# Reading the interface of a minibinder for a YfbU family protein

The starting design is a 63-residue minibinder with two helices, and it lays the second of them along its target, a YfbU family protein.

Target sequence: MKLSDGEKIIVLMLTELYEKLGIDGEMDPDFLRSAIFNDKLWGIRWKYTGIPFSEADDPAVVRVVVDILDMWSFIERSYAELNEAQKAELATHVPHFGKDPKFHGFDGNNEGEYMGTALFLVNELERFEEFKGRSFNCHHPSIEMHRRMLEVFEPIRKGLGFRSLSIGELATILNAQVHPSAREA

Starting binder sequence: MTKEELLKRFEKVLEKLEEELKNLRKRFGGNPEDNEDFEWQFRYIQNDANFKLRKLLKEIEAQ

Computed backbone of the complex, before any changes:
Amino acid sequence: MKLSDGEKIIVLMLTELYEKLGIDGEMDPDFLRSAIFNDKLWGIRWKYTGIPFSEADDPAVVRVVVDILDMWSFIERSYAELNEAQKAELATHVPHFGKDPKFHGFDGNNEGEYMGTALFLVNELERFEEFKGRSFNCHHPSIEMHRRMLEVFEPIRKGLGFRSLSIGELATILNAQVHPSAREA
Amino acid sequence: MTKEELLKRFEKVLEKLEEELKNLRKRFGGNPEDNEDFEWQFRYIQNDANFKLRKLLKEIEAQ
């Protein structure tokens, strides 16, 4: 979705009128302002799925962040379903990342568009709500690490359906966090 | 929370899932199964519903 500067101003003025007049309609003034101020206009289409907006591609960063959050949703849920003996088994196969695997976000200094997209999905669009309330700033480069994990996860995801990840699948995905040079060293 | 309240929350998740899938098919009309963007959106909608349903089941077990 694209709005001209004039259209943005008109929408912002309408949201003020909605609030002043106490209008309780289907449009959420707080959300619309957030989408404009955070430059997340694609989110309006995501929130109002019943409106026949003209088809437009989401920004590339949106697809990447959604795929990363989807992957971590499966990782964390599948890990939480393991009993203590199974968690200990996983830790044996995954010495660096096998204990309490969690999504820690993106680099707030250098990956701000990814972090901002994740925050908007979770807090404004109420998607991937399992990550709500976390800091999404891990304070170190993370995108290449997430992409390595996604390369392993994608073929698994195609056949995954509703099932949880096995210990073997968890181990393979989590071990992809280790940089290839560190694995060779 | 009562089991009846949890059942109403189950129904809300299912109603939202059905609505989102209906709207998704309207956007991709024609033969949506051949569209990569439809398959990607469906995957996400499915995972969100699965999370919400599993969360409700765990709340029932904790009673």

On that second helix, binder W40 and Y44 rest against target W46 and V66, binder N47 hydrogen-bonds to target D70, S73 and R77, and binder Q46 and N50 lie against target F162. The first helix adds a salt bridge from E20 to target R127 and a hydrogen bond from N23 to target T49. All structures here are predictions, and every effect on binding is calculated from them rather than measured.

Each candidate edits the binder of the current lead, the best design so far.

## 1. R27E/W40E

Q: Binder R27, in the first helix, sits near the similarly charged target R45. Binder W40 touches target W46, R63 and V66 and hydrogen-bonds to D67. What happens when both become glutamate?

A: Computed binding goes down sharply, and the edits are dropped. The candidate cannot be placed reliably on the target. Losing the broad tryptophan ring is a plausible cause, though the pair does not separate the two effects.

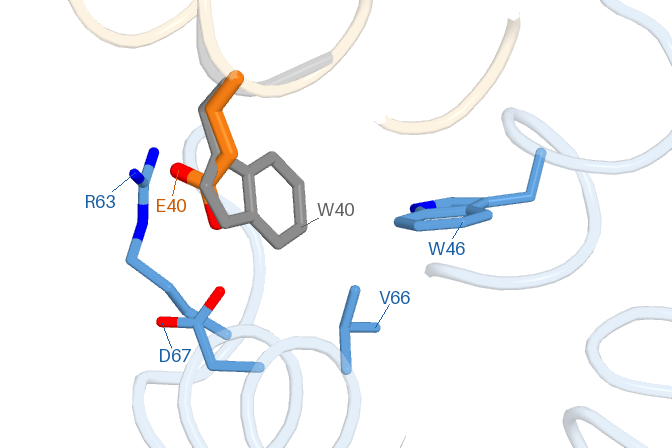
W40E laid onto the earlier design's pose, with the old side chain gray, the new one orange, and target W46, R63, V66 and D67 blue. Only one of the repeated predictions is pictured each time, with dashes for its possible hydrogen bonds; some don't hold up in repeat predictions, and the text doesn't count them.

## 2. R27D

Q: What if the only edit puts a negative aspartate in place of binder R27, near the positive target R45?

A: Predicted binding is weaker, so R27 stays. The aspartate finds no lasting partner on the target. Reversing the charge yields no salt bridge, and the contacts do not explain the decline.

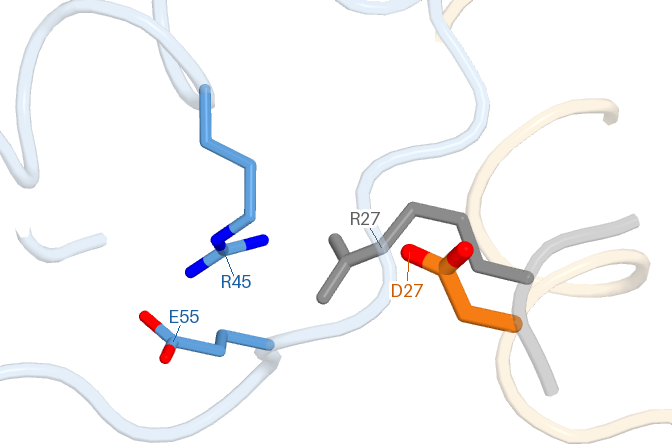
R27D, shown with target R45 and E55.

## 3. N47W

Q: Binder N47 hydrogen-bonds to target D70, S73 and R77 and touches F74. How does tryptophan compare?

A: Predicted affinity is about the same, and N47 stays. The ring keeps the bond to target S73 and lies against S73, F74, R77 and F162. Binder D48 and K52 gain contacts while R43, Q46 and R54 each lose one, so gains and losses may cancel.

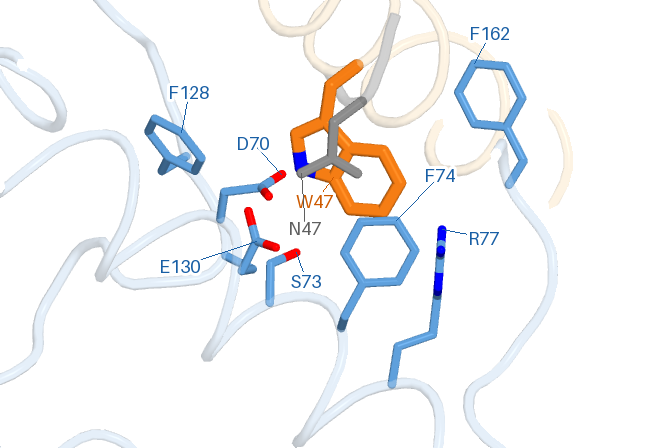
N47W among target D70, S73, F74, R77 and F162.

## 4. N50D

Q: Binder N50, in the second helix, leans on target F162. What follows from aspartate, similar in shape but charged?

A: Computed binding hardly moves, and the edit is not kept. D50 still touches target F162 and adds a salt bridge to R77. The cost of drawing water away from the charges may offset their attraction.

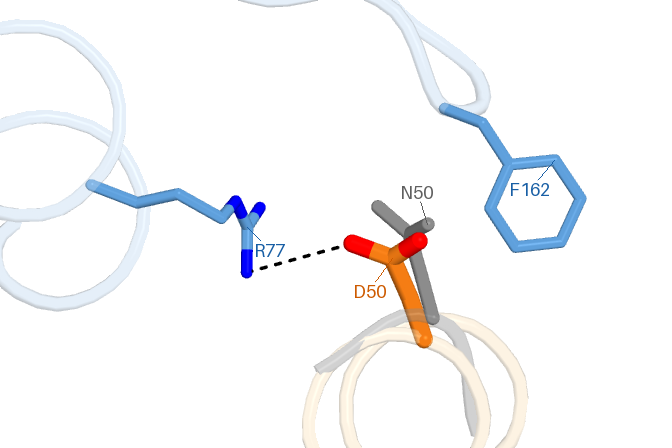
N50D beside target R77 and F162.

## 5. N23F/K52R

Q: Binder N23 touches and hydrogen-bonds to target T49, while binder K52, in the second helix, grazes target E129. How do phenylalanine and arginine fare in their places?

A: The pair is disfavored by the calculation and set aside. F23 spreads over target R45, W46 and T49 but lacks the hydrogen bond. Binder R52 forms a salt bridge with target E129, as does binder R43 with target D67. The lost bond may outweigh these additions, but neither edit can be blamed individually.

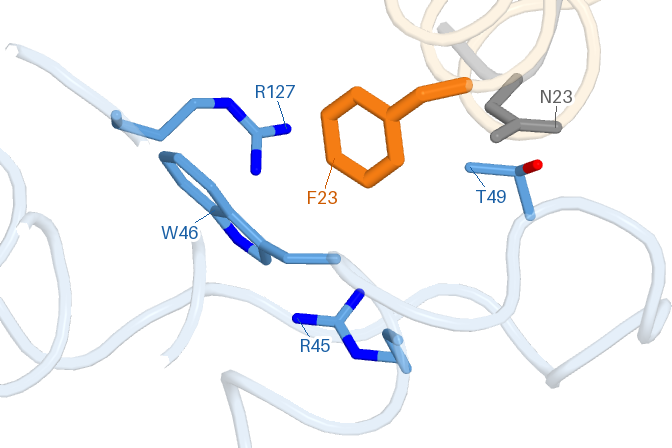
N23F with target R45, W46, T49 and R127, the old binder laid onto the new pose.

## 6. Q41M

Q: Binder Q41, in the second helix, only brushes target R45. What does methionine do here?

A: Predicted binding is essentially unchanged, and the starting design remains the current lead. M41 makes no consistent contact with the target, which suggests that this position contributes little.

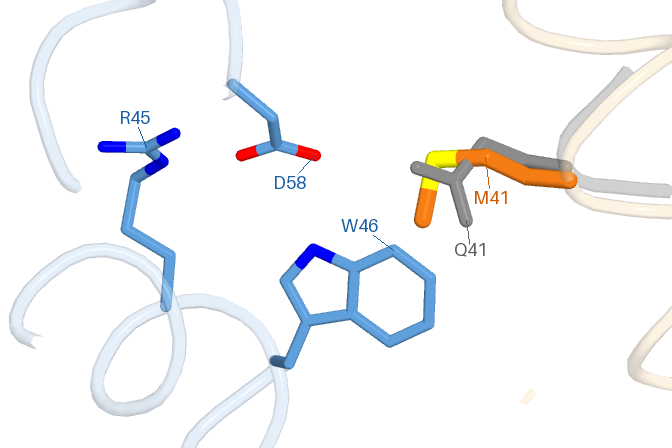
Q41M, shown with target R45, W46 and D58.

## 7. F51D

Q: The ring of binder F51, in the second helix, rests on target E130. What happens with aspartate next to that acidic residue?

A: Computed binding goes up, and this candidate becomes the current lead. D51 still touches target E130 despite their shared charge, and forms a salt bridge with target R77. Binder R43 now pairs with target D67, binder D48 engages target R127 and F128, and binder K16 no longer sits near the positive target R127. This charged patch probably suits a polar partner for R77 better than a nonpolar ring.

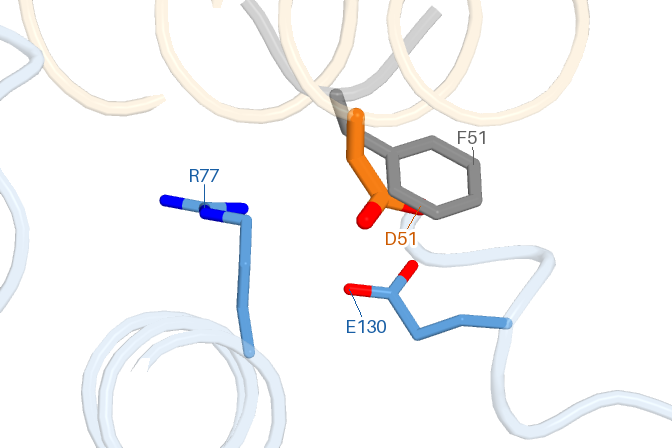
F51D beside target R77 and E130.

## 8. L56I

Q: Binder L56, late in the second helix, has no regular contact with the target. Does swapping it for its isomer isoleucine matter?

A: Predicted affinity is higher, and L56I joins F51D in the current lead. I56 has no regular target contact either, so the contacts offer no explanation. An indirect effect on how the binder's helices fit together is possible.

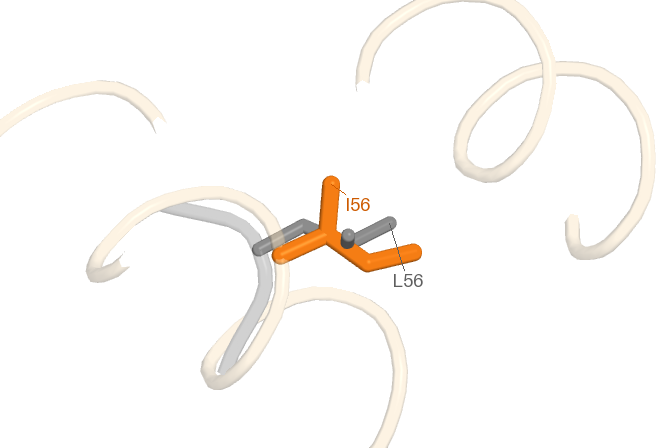
L56I, with no target residue near enough to be drawn.

## 9. R43D

Q: Binder R43, in the second helix, forms salt bridges with target D67 and E154. It also lies along the positive target R157, to which it makes a backbone hydrogen bond. What does reversing its charge do?

A: Predicted binding is far weaker, so R43 stays. No dependable bound arrangement emerges. A short acidic side chain would probably be repelled by target D67 and E154 and offer less surface to R157.

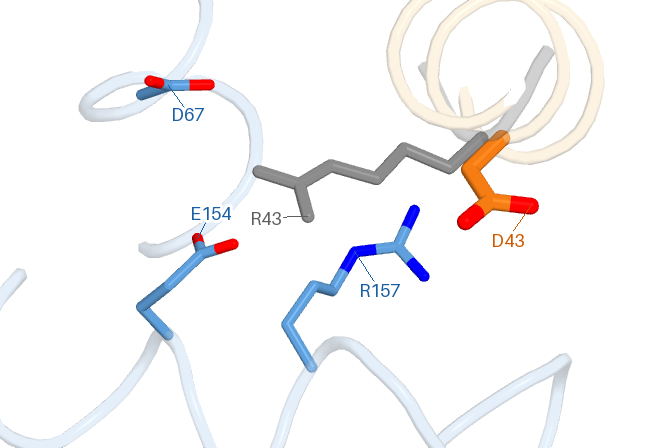
R43D laid onto the earlier design's pose, with target D67, E154 and R157.

## 10. Y44W

Q: Binder Y44 sits against target W46 and V66. How is a larger aromatic side chain received?

A: The calculation favors it, and Y44W is carried into the current lead. W44 keeps both contacts and also reaches target D70, R127 and F128, although binder W40 loses touch with target W46. The double ring appears to fill this part of the surface more completely.

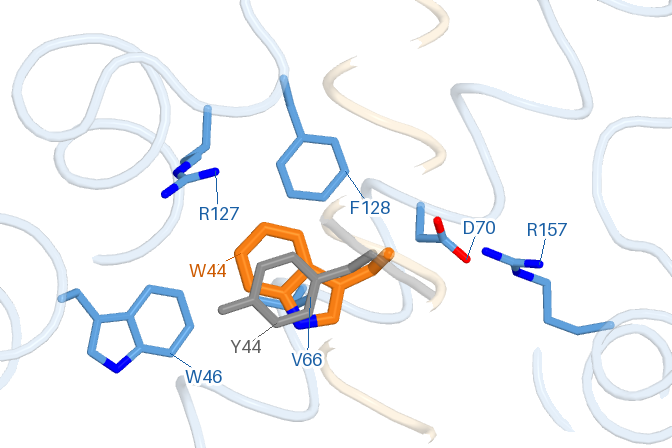
Y44W among target W46, V66, D70, R127 and F128.

## 11. D34E/D51N

Q: Binder D34, in the loop between the helices, has no settled target contact. Binder D51 pairs with target R77 and touches the acidic E130. What comes of lengthening the first and neutralizing the second?

A: Predicted binding is stronger, and both edits enter the current lead. E34 still has no target partner, while N51 hydrogen-bonds to both target R77 and E130. Binder D37 loses its salt bridge to target R63. An amide can both donate and accept hydrogen bonds, so it plausibly suits a site between opposite charges, but neither edit is tested alone.

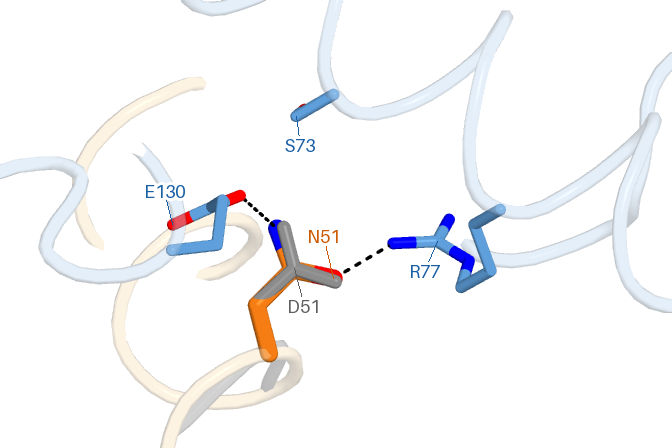
D51N with target S73, R77 and E130.

## 12. D48A

Q: Binder D48, midway along the second helix, touches target loop residues R127 and F128 and hydrogen-bonds to the F128 backbone, with the negative E130 nearby. What does trimming it to alanine do?

A: Predicted affinity is much lower, and D48 is retained. A48 has no stable hold on the target, although binder D37 and R43 regain salt bridges to target R63 and E154, respectively. The grip on the loop seems to matter far more than any repulsion from E130.

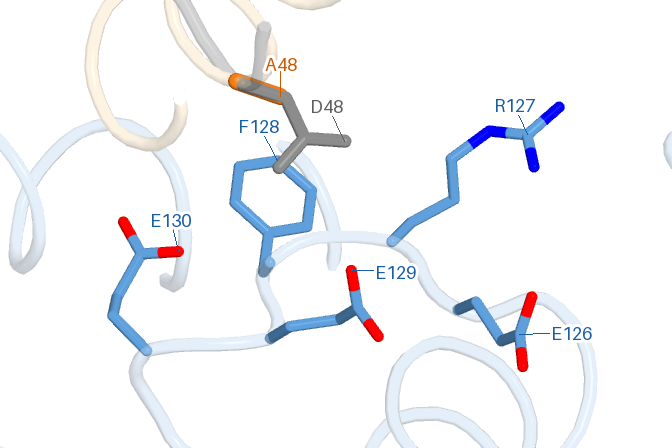
D48A beside target E126, R127, F128, E129 and E130.

## 13. Q46F

Q: Binder Q46 lies against target F162. What happens when that ring is offered another phenylalanine as a neighbor?

A: Computed binding goes down, and the edit is dropped. F46 touches the same target residue. Binder D37 regains its bridge to target R63, while binder K16 again approaches the positive target R127. The bulkier ring may shift how the binder sits, but the contacts give no clear cause.

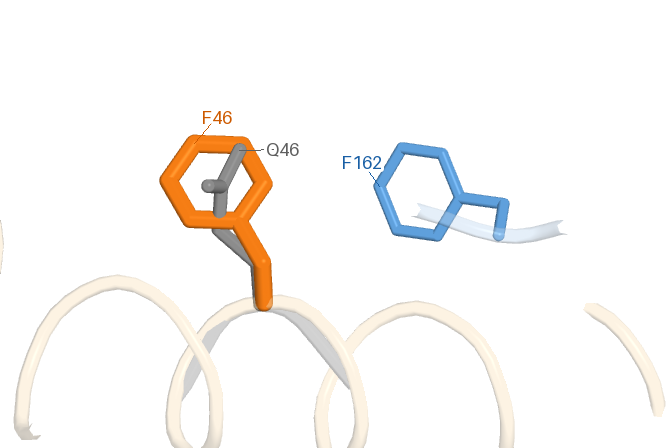
Q46F next to target F162.

## 14. Q46N

Q: What if binder Q46, still against target F162, is shortened to asparagine?

A: Predicted affinity stays roughly level, and Q46 remains. N46 also reaches target F162, so an amide of either length appears to serve.

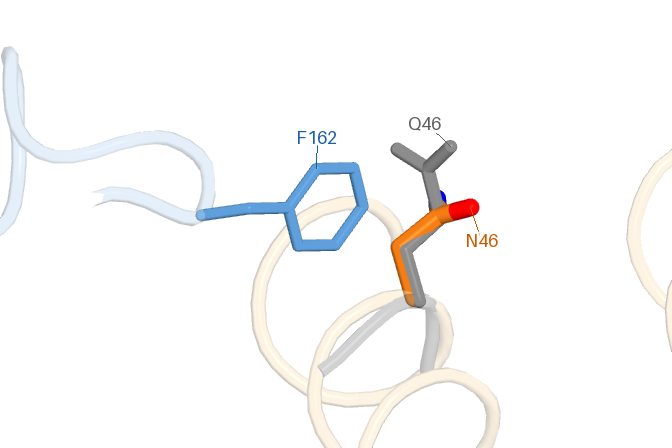
Q46N next to target F162.

## 15. D48W

Q: Binder D48 meets target R127 and F128 and bonds to the F128 backbone. How does a large tryptophan fare there?

A: It is strongly disfavored by the calculation, and the current lead stands. W48 only skims target E126, R127 and F128. Binder N51 and K52 lose contacts, while D37, W40 and R43 gain some. Since alanine also fares badly, the site probably depends on a compact side chain that can accept the backbone hydrogen bond.

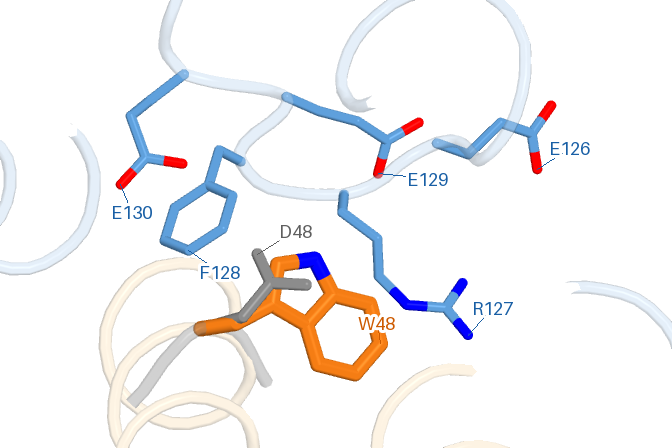
D48W beside target E126, R127, F128, E129 and E130.

## 16. N47W

Q: Binder N47 still bonds to target D70, S73 and R77 and touches F74. What does tryptophan do now that binder W44 and N51 flank it?

A: Once again computed binding shows little change, and N47 is kept. W47 bonds to target S73 and covers S73, F74, R77 and F162. Binder N50 gains a hydrogen bond to target R77, while binder N51 no longer rests on target E130. Added surface contact seems to compensate for the lost hydrogen bonds.

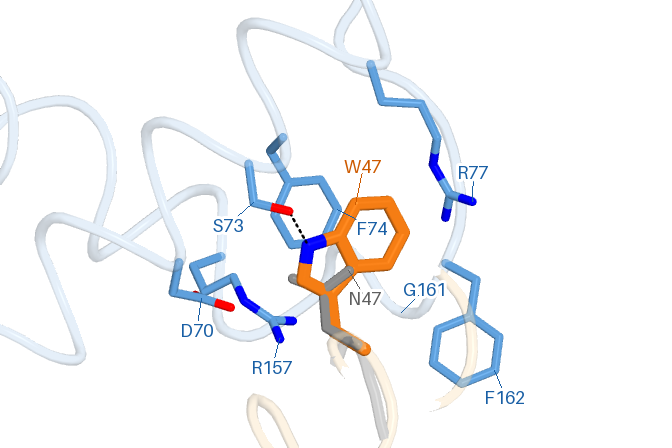
N47W among target D70, S73, F74, R77 and F162.

## 17. R43M

Q: In the current lead, binder R43 lacks its earlier salt bridges but keeps its contact and backbone hydrogen bond with target R157. What does uncharged methionine do?

A: Predicted binding is about as strong as before, so R43 stays. M43 preserves both interactions with target R157. Taken with R43D, this suggests that the positive charge is dispensable so long as the side chain is long and not acidic.

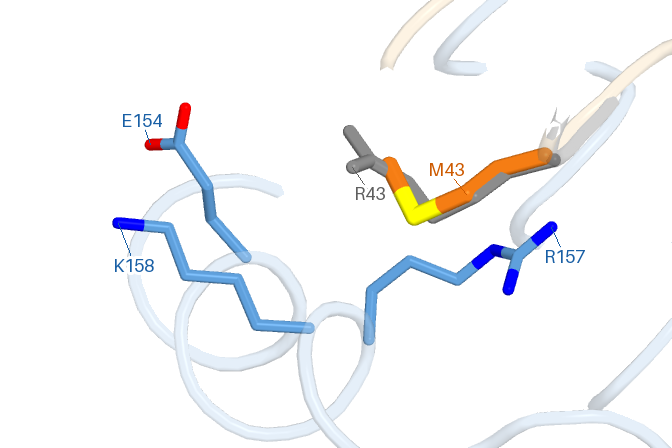
R43M with target E154, R157 and K158.

## The best design and what the target wants

The best design overall is candidate 11, which differs from the start by D34E/Y44W/F51N/L56I. Its predicted binding is far stronger than that of the starting design, and its interface is modelled with confidence.

Final binder sequence: MTKEELLKRFEKVLEKLEEELKNLRKRFGGNPEENEDFEWQFRWIQNDANNKLRKILKEIEAQ

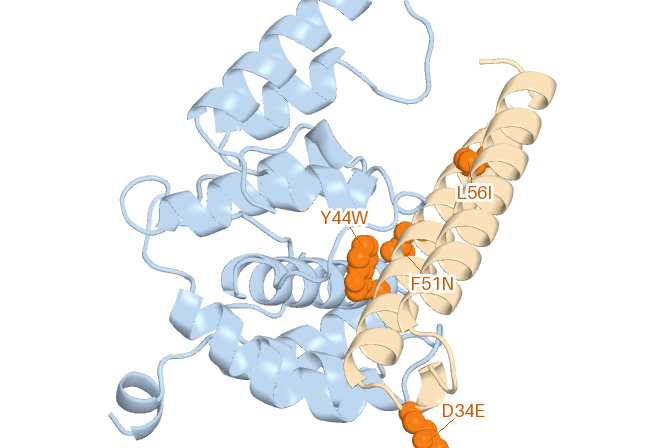
The whole final complex, with the target pale blue, the binder pale orange and the side chains that differ from the start as orange spheres.

The predictions favor an interface carried by the binder's second helix. At one end they favor large aromatics: W40 against target R63 and V66, and W44 reaching from target W46 to F128. Further along they favor compact polar residues: D48 on the backbone of target F128, and aspartate or asparagine at binder position 51 facing target R77. Asparagine there ranks higher when accompanied by E34, and I56 is favored without directly contacting the target.

Other binder positions allow a choice: arginine or methionine at 43, either amide at 46, asparagine or tryptophan at 47, and asparagine or aspartate at 50. Around them, binder E20, E36, K52 and R54 form salt bridges with target R127, R63, E129 and E81, respectively, and binder N23 bonds to target T49.

The calculation disfavors aspartate at binder positions 27 and 43, phenylalanine at 46, alanine or tryptophan at 48, and the pairs R27E/W40E and N23F/K52R.